Mutating an antibody against a bacterial pyrophosphatase

An isoleucine sits among charged side chains on a helical, largely acidic face of our target, a pyrophosphatase from Gammaproteobacteria. The binder is an antibody Fv that covers this face. All structures here are computer models, and every outcome is predicted from them rather than measured.

Target sequence: MNTNEFIEAIKIVVRDAAIEDSISLLESPPGRNPSKTTLDLTTFYNRQANDDKEMINKIIESAVDEAIFGLLCVLDGVRAIENEDDKGTLDLYFTKSKSVHLNKDRNLHDIYN

Starting antibody: VH: EVQLQQSGPELVKPGASVKMSCKASGYTFTSRIMHWVKQKPGQGLEWIGYIYPDSGSTKYNEKFKGKATLTSDKSSSTAYMELSSLTSEDSAVYYCARGVYFSYWGQGTLVTVSA VL: DIVMTQSPATLSVTPGDRVSLSCRASQSVGGDLHWYRQKSHESPRLLIKYVNRLHSGIPSRFSGSGSGSDFTLSINSVEPEDVGVYYCQNSVDLLATFGSGTKLEIK

Backbone model:
């Protein structure tokens, strides 16, 4: 798995799933005892006209994208998680029969965008 | 509301090609993976492949390489599947389905291959 | 390639029965296992995602369990509307493989 394939997989497995799960919860919580907050959000969402639901869904997509982009920026070393001058490095490897250094070029966030 | 509207039934001759469509609405077409599934009459579901419209990237079940070609048109929010060199074995209903898990399905396109 | 084996092929039950449908993978699929029901002349409908997460609008009489390569769909009290063919499906590596199906019938 190379860097571009990894980012595409993240978009599909992480991004798409998070957006779909968030919208699914808003449409109808599962058969468990949902929290009051979940019920309030579901009631609010289901009162909206279809055009307004589509706008809410786009807001969800944007929030998910911002979170994933931020994480990728951290992995690339372009967003700090330490307040010291001598900072550690983060290296991400995909290891199978061979090892691939996924963030070698520090461009995960650029490929995602 | 998410909808996947597939093109109508096709009656085609052996050896021909057919191209069917799946028009998406109610979501951002480019941000979701689209799968295609075959079901012969009275039989189970068989995965054909997917397209990711954002990149145009595709993956195919090995059985369908050379048989099926998946494309999409971002401007019309439409995914396409073309089946080539049709035989009676290609007579089936073909579904499009969206997502990593298939939470939305089209209504199916019936393809009948008859001499 | 991963082979998904479902059993039994057909299950005939009385309304109110508790039933369990088996799905076995030829190799581990982890938690990437989903369940569908297809009623006659309809598109499949997602019931359960990621082994045990009910999909939106699915009644709580449905549940899923298992891990790795051995999975079960349970219906606590079967209703007449539950007639159809049930499929398991893995999504390992974004490839999809469906099981052979279990037909559920009402006596």
């Amino acid at each position: 798995m190379n860097t571009n394939e990894f980012i595409e997989a993240i978009k599909i497995v992480v991004r798409d799933a998070a957006i779909e799960d968030s919208i699914s919860l808003l449409e109808s919580p599962p058969g468990r005892n949902p929290s009051k907050t979940t019920l309030d959000l579901t009631t609010f969402y289901n009162r909206q006209a279809n055009d307004d639901k589509e706008m809410i869904n786009k807001i969800i997509e944007s929030a998910v994208d911002e979170a994933i982009f931020g994480l990728l920026c951290v992995l690339d070393g372009v967003r700090a998680i330490e307040n010291e001058d001598d900072k550690g490095t983060l290296d991400l490897y995909f290891t199978k029969s061979k090892s691939v250094h996924l963030n070698k070029d520090r461009n995960l966030h650029d490929i995602y965008n | 509301e998410v909808q996947l509207q597939q093109s109508g039934p096709e009656l085609v001759k052996p050896g021909a090609s057919v191209k069917m469509s799946c028009k998406a609405s109610g979501y951002t077409f480019t941000s979701r993976i689209m799968h295609w599934v075959k079901q012969k009459p009275g039989q189970g579901l068989e995965w054909i492949g997917y397209i990711y419209p954002d990149s145009g990237s595709t993956k195919y079940n090995e059985k369908f390489k050379g048989k099926a070609t998946l494309t999409s048109d971002k401007s019309s929010s439409t995914a396409y599947m073309e089946l080539s060199s049709l035989t009676s074995e290609d007579s089936a209903v073909y579904y499009c389905a969206r997502g990593v898990y298939f939470s939305y399905w089209g209504q199916g396109t019936l393809v009948t291959v008859s001499a | 390639d991963i082979v998904m084996t479902q059993s039994p092929a057909t299950l005939s039950v009385t309304p109110g029965d508790r039933v369990s449908l088996s799905c076995r993978a030829s190799q581990s699929v982890g938690g990437d296992l989903h369940w569908y029901r297809q009623k006659s002349h309809e598109s499949p409908r997602l019931l359960i995602k990621y082994v045990n997460r009910l999909h939106s609008g699915i009644p709580s009489r449905f549940s899923g369990s298992g891990s790795g390569s051995d999975f079960t769909l349970s219906i606590n009290s079967v209703e007449p509307e539950d007639v159809g063919v049930y499929y398991c499906q893995n999504s390992v590596d974004l490839l999809a493989t469906f099981g052979s199906g279990t037909k559920l019938e009402i006596k």

The isoleucine is target I12, and the acids at the site include D16, E20, D21 and E61. Numbering runs sequentially along each chain and follows no antibody scheme. Each round is compared with the parent, the best design up to that point.

1. Heavy-chain S31, in CDR-H1, grazes target R15 and D16, while heavy-chain Y104, in CDR-H3, grazes target E20 and E27. What happens when S31G and Y104N shrink both? Result: predicted binding is about the same, and the parent stays. G31 makes a backbone hydrogen bond to target R15, and N104 just brushes E20. The old side chains probably contribute little.

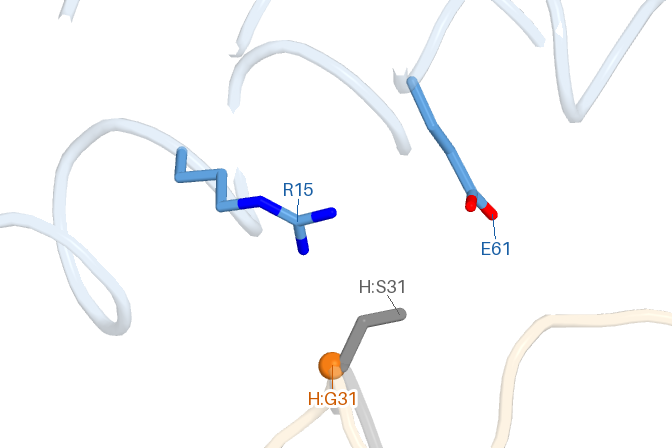
Heavy-chain S31G is shown near target R15 and E61, with the old side chain gray, the new one orange and target residues blue, as in all close-ups. Only one of the repeated predictions is pictured each time, with dashes for its possible hydrogen bonds; a bond that most other predictions lack is treated as absent in the text.

2. In CDR-H3, heavy-chain R98 forms a salt bridge with target E20, and heavy-chain V100 packs against target I12. How do R98D and V100P fare? Result: there is no clear change in predicted binding, so neither is kept. D98 puts a negative charge near target E20, and P100 rests on A17. Heavy-chain R32 shifts from target D16 toward E20, and heavy-chain Y52 bonds to D16, a rearrangement that may offset the losses.

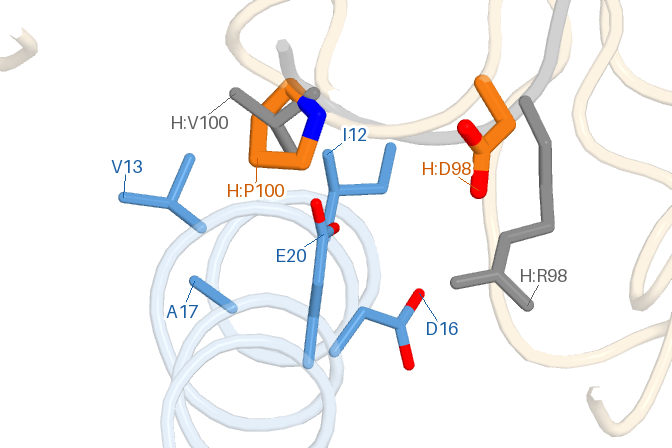
Heavy-chain V100P and R98D appear with target I12, V13, D16, A17 and E20.

3. Light-chain L94, in CDR-L3, lies against target I12 and V13. What does a charge do here, with L94R? Result: predicted binding holds level, and leucine stays. R94 packs on target A9, I12 and V13, suggesting that arginine's long carbon stem can stand in for leucine. Nearby, heavy-chain Y50 gains contact with target I12 as heavy-chain Y52 loses it.

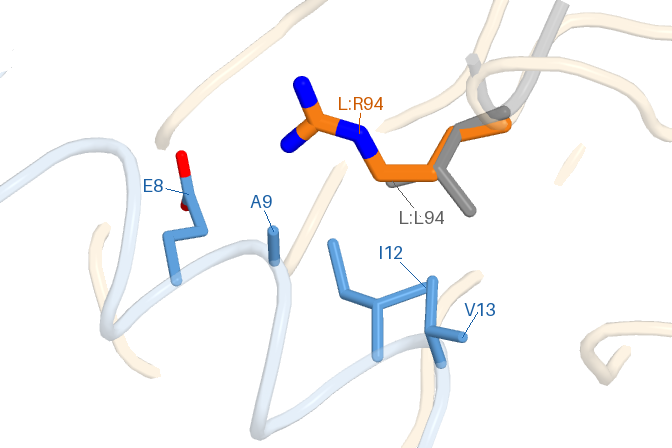
Light-chain L94R is drawn beside target E8, A9, I12 and V13.

4. Heavy-chain G26, in CDR-H1, hardly reaches target E54, and heavy-chain S103, in CDR-H3, hydrogen-bonds to target E20. What follows from G26R with S103A? Result: the pair leaves predicted binding much as it was and is set aside. R26 lies against target E54 without a salt bridge, and A103 loses the hydrogen bond. Either both changes are minor or they cancel.

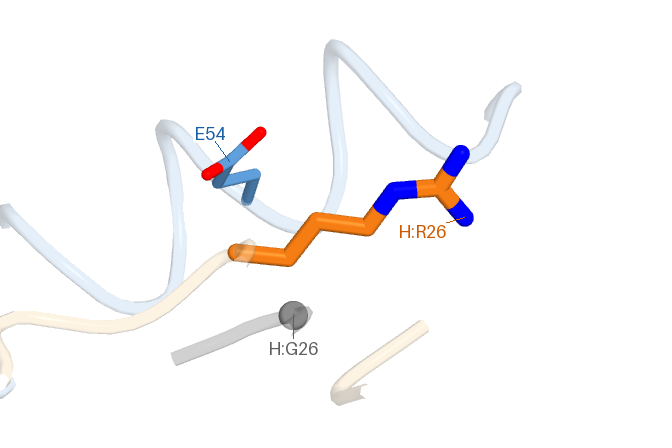
Heavy-chain G26R is shown with target E54.

5. Heavy-chain R32, in CDR-H1, forms salt bridges with target D16 and E61 and packs on I19, but sits near the like charge of R15. Heavy-chain R98 pairs with target E20. Where do R32L and R98S lead? Result: predicted binding is roughly unchanged, and the parent stands. L32 packs on target E20, and S98 has no lasting contact. Relief from repulsion and a new bond from heavy-chain Y52 to target D16 may compensate for the lost salt bridges.

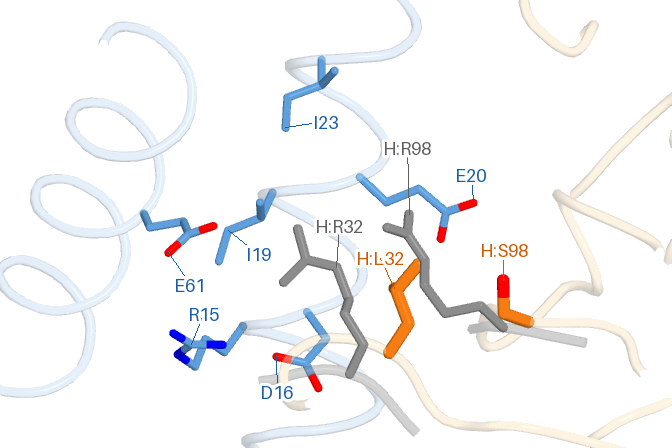
Heavy-chain R32L and R98S appear among target R15, D16, I19, E20, I23 and E61.

6. Heavy-chain Y52, in CDR-H2, packs against target E8 and I12, and heavy-chain S103 bonds to target E20. What is the effect of Y52M with S103D? Result: predicted binding is much weaker, and both are dropped. The model finds no reliable placement for the antibody, so new contacts cannot be read. Losing the flat ring over target I12 could be costly, as could setting an acid beside E20.

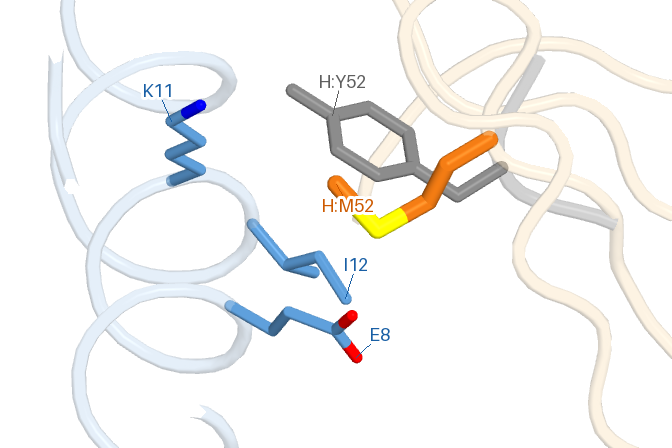
Heavy-chain Y52M is drawn with target E8, K11 and I12.

7. Heavy-chain R98 pairs with target E20, while heavy-chain Y104 only skims E20 and E27. What if R98L and Y104R move the positive charge along CDR-H3? Result: predicted binding is much stronger, and this becomes the parent. L98 makes no steady contact, but R104 forms salt bridges with both target glutamates. CDR-H1 also gains backbone hydrogen bonds to target N57 and E61, while heavy-chain R32 loses its bridge to E61. One arginine serving two acids is a plausible reason for the gain, though the mutations are not tested separately.

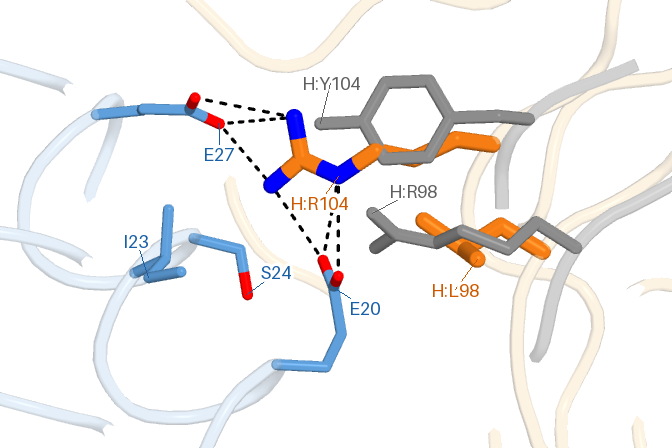
Heavy-chain Y104R and R98L are shown with target E20, I23, S24 and E27.

8. Heavy-chain Y101, in CDR-H3, packs on target A17 and E20 and hydrogen-bonds to D21. Light-chain S56, in CDR-L2, packs on target S24 and bonds to the backbone of S24 and L25. How does the design respond to Y101N and S56A? Result: stronger predicted binding carries both into a new parent. N101 only grazes target A17, and A56 keeps just the packing on S24. These local losses do not explain the gain. The antibody may settle differently, since heavy-chain E1 and I33 add backbone hydrogen bonds to target N50 and D16, respectively.

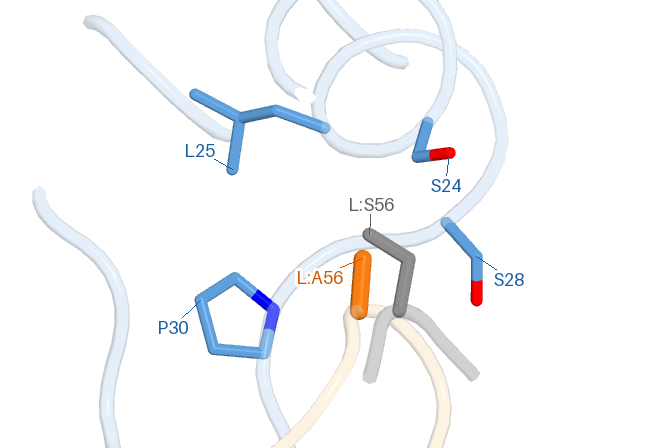
Light-chain S56A appears beside target S24, L25, S28 and P30.

9. Heavy-chain Y50 and Y52 both lie against target I12, and Y52 also packs on E8 and K11. What do Y50M and Y52D do to this CDR-H2 patch? Result: the predicted binding is far weaker, so the tyrosines stay. No trustworthy complex emerges. Aspartate is poor cover for an isoleucine and may repel target E8. Both designs lacking Y52 fare badly, which suggests the ring matters, although each carries a second mutation.

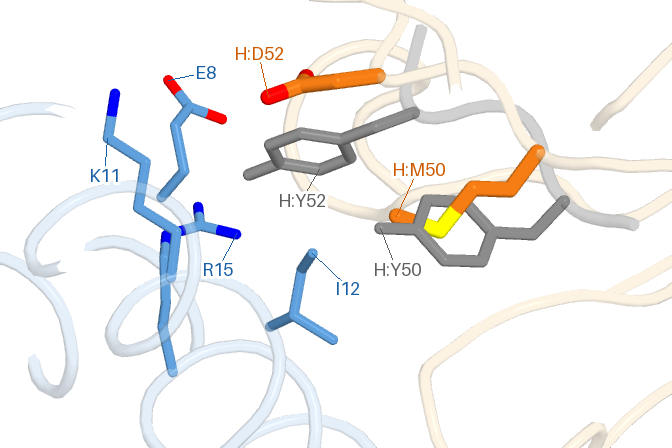
Heavy-chain Y52D and Y50M are drawn with target E8, K11, I12 and R15.

10. Heavy-chain S31 lightly touches target R15, D16, I19 and E61, and heavy-chain R104 bridges target E20 and E27. What comes of S31R with R104Y? Result: predicted binding is weaker, and the parent is retained. R31 forms salt bridges with target E61 and D65 but lies against the positive R15. Y104 packs on and hydrogen-bonds to target E27 alone. The bridges lost at 104 may outweigh those gained at 31.

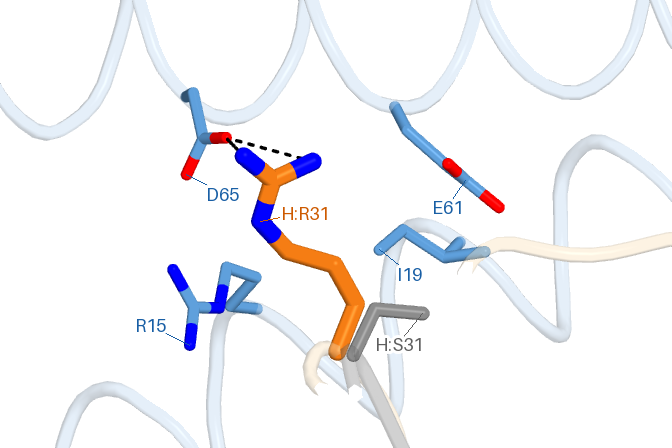
Heavy-chain S31R is shown with target R15, I19, E61 and D65.

11. Heavy-chain R104 pairs with target E20 and E27, and light-chain A56 rests on target S24. What happens when R104Y and A56S restore the starting residues? Result: predicted binding turns much weaker, and neither is adopted. Y104 offers one hydrogen bond to target E27. S56 bonds to the backbone of target S24 and S28, while heavy-chain E1 loses its bond to N50. Neutral hydrogen bonds seem a poor substitute for the salt bridges, though serine may share the blame.

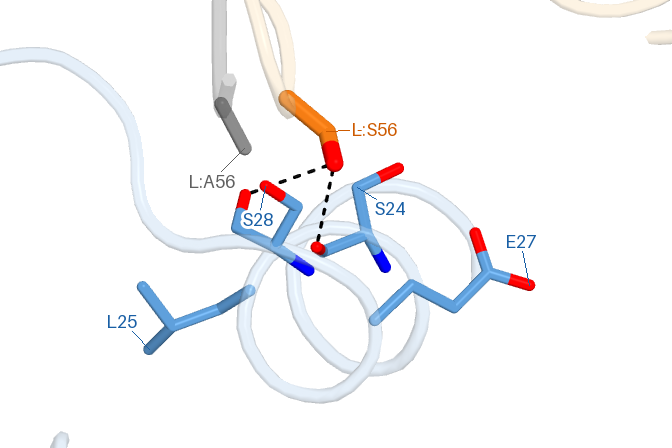
Light-chain A56S appears with target S24, L25, E27 and S28.

12. Heavy-chain S31 has only glancing contacts around target R15 and E61, and light-chain K49, in the framework, forms a salt bridge with target D21. How do S31Q and K49Y compare? Result: they give weaker predicted binding and are left behind. Q31 packs on target R15, I19 and E61 and hydrogen-bonds to D65. Y49 packs on and hydrogen-bonds to target D21. The extra packing may not repay the lost charge pair, but neither mutation is isolated.

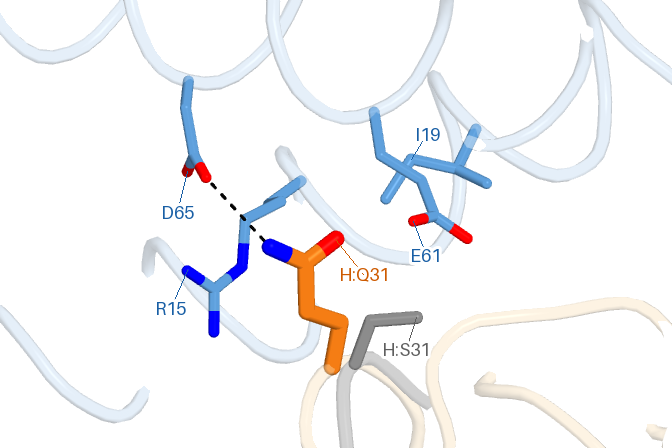
Heavy-chain S31Q is drawn among target R15, I19, E61 and D65.

13. Heavy-chain S31 still just brushes target R15, D16, I19 and E61. What does S31K do alone? Result: predicted binding is stronger, and K31 joins the parent. Lysine packs along target R15 and E61 and forms a salt bridge with D65. Reaching that acid apparently outweighs the nearby positive charge of R15. Arginine and glutamine reach it too, but their partner mutations prevent a fair comparison with lysine.

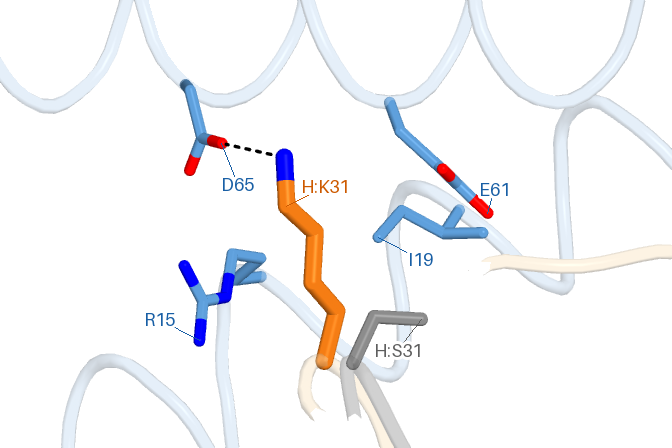
Heavy-chain S31K is shown beside target R15, I19, E61 and D65.

14. Heavy-chain V100 packs on target I12, D16 and A17, with a backbone hydrogen bond to D16. Light-chain L94 also touches target I12. What follows from V100D and L94A? Result: weaker predicted binding leaves the parent in place. D100 keeps the backbone bond but packs only on target I12, and A94 loses steady contact. Thinner nonpolar cover and an acid near target D16 are both plausible costs.

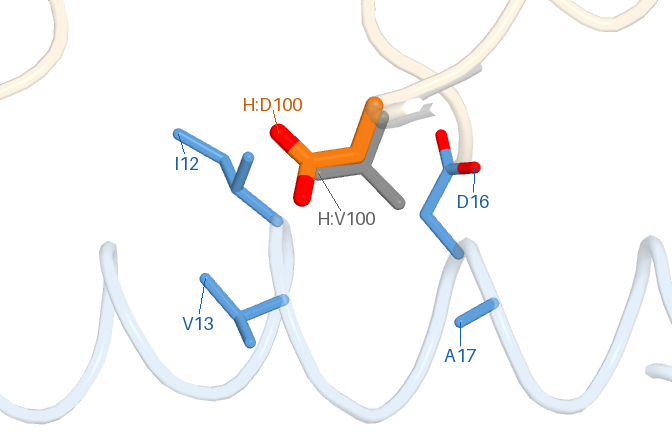
Heavy-chain V100D appears with target I12, V13, D16 and A17.

15. Light-chain H55, in CDR-L2, makes faint contact with target E20 and S24. What does the larger ring of H55Y bring? Result: predicted binding stays about level, and histidine remains. Y55 hydrogen-bonds to target E20 and packs on S24. Perhaps E20, already engaged by the heavy chain, gains little from another partner.

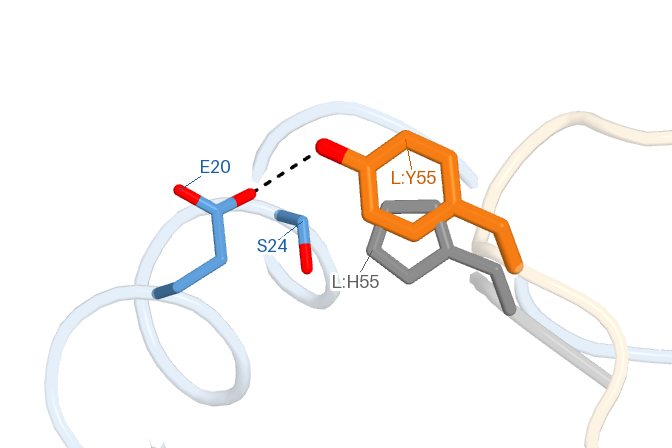
Light-chain H55Y is drawn with target E20 and S24.

16. Heavy-chain T30, in CDR-H1, grazes target R15, and heavy-chain S103 packs on and bonds to target E20. How do T30E and S103L fare? Result: predicted binding is much weaker, and both are discarded. E30 finds no steady partner. L103 packs on target E20 without a hydrogen bond, and heavy-chain R104 loses its bridge to that acid, although N101 gains a bond to it. Since the design with alanine at 103 holds level in round 4, leucine's bulk may matter more than the missing hydroxyl. The added acid at 30 could also contribute.

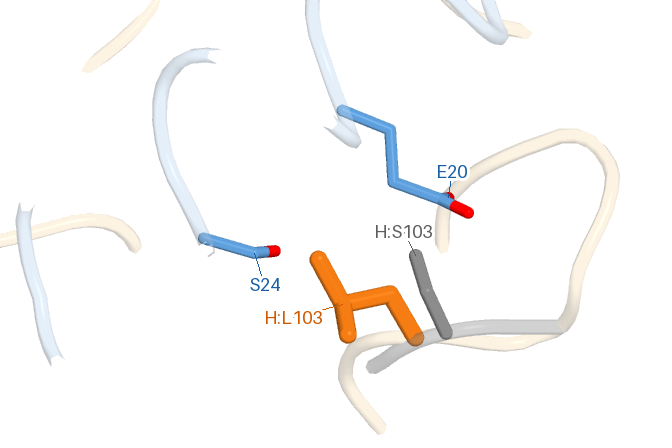
Heavy-chain S103L is shown with target E20 and S24.

The best design comes from round 13 and carries heavy-chain S31K, R98L, Y101N and Y104R with light-chain S56A. Its modelled interface is confident, and its predicted binding is much stronger than that of the starting antibody.

Final antibody: VH: EVQLQQSGPELVKPGASVKMSCKASGYTFTKRIMHWVKQKPGQGLEWIGYIYPDSGSTKYNEKFKGKATLTSDKSSSTAYMELSSLTSEDSAVYYCALGVNFSRWGQGTLVTVSA VL: DIVMTQSPATLSVTPGDRVSLSCRASQSVGGDLHWYRQKSHESPRLLIKYVNRLHAGIPSRFSGSGSGSDFTLSINSVEPEDVGVYYCQNSVDLLATFGSGTKLEIK

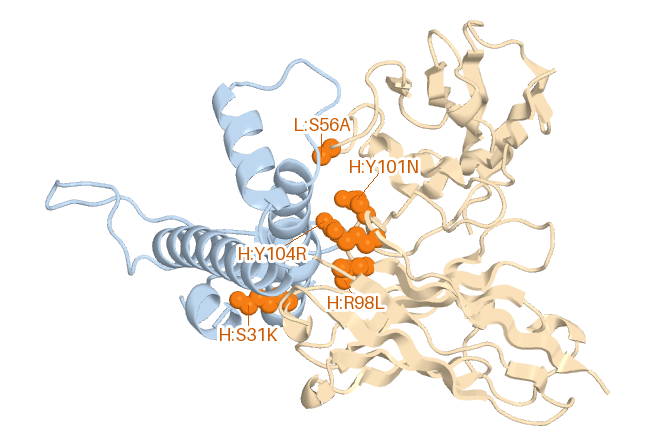
The final complex shows the target in pale blue and the binder in pale orange, with side chains that differ from the start as orange spheres.

The predictions favor positive side chains that reach this target's acids: arginine at heavy-chain 104 between target E20 and E27, lysine at heavy-chain 31 for target D65, and probably lysine at light-chain 49 for target D21. Placement counts, since the arginine at heavy-chain 98 is dispensable and added arginines at heavy-chain 26 and light-chain 94 bring no evident gain.

Around target I12, they favor aromatic and nonpolar cover from heavy-chain Y50, Y52 and V100 and light-chain L94. Small side chains appear to suit heavy-chain 103 and light-chain 56, the latter as alanine alongside heavy-chain N101. Designs with acids at heavy-chain 30, 52, 100 or 103, or bulk at 103, all have weaker predicted binding. Each of those changes comes paired with another, so they are best treated as risks to avoid, with their individual costs unknown.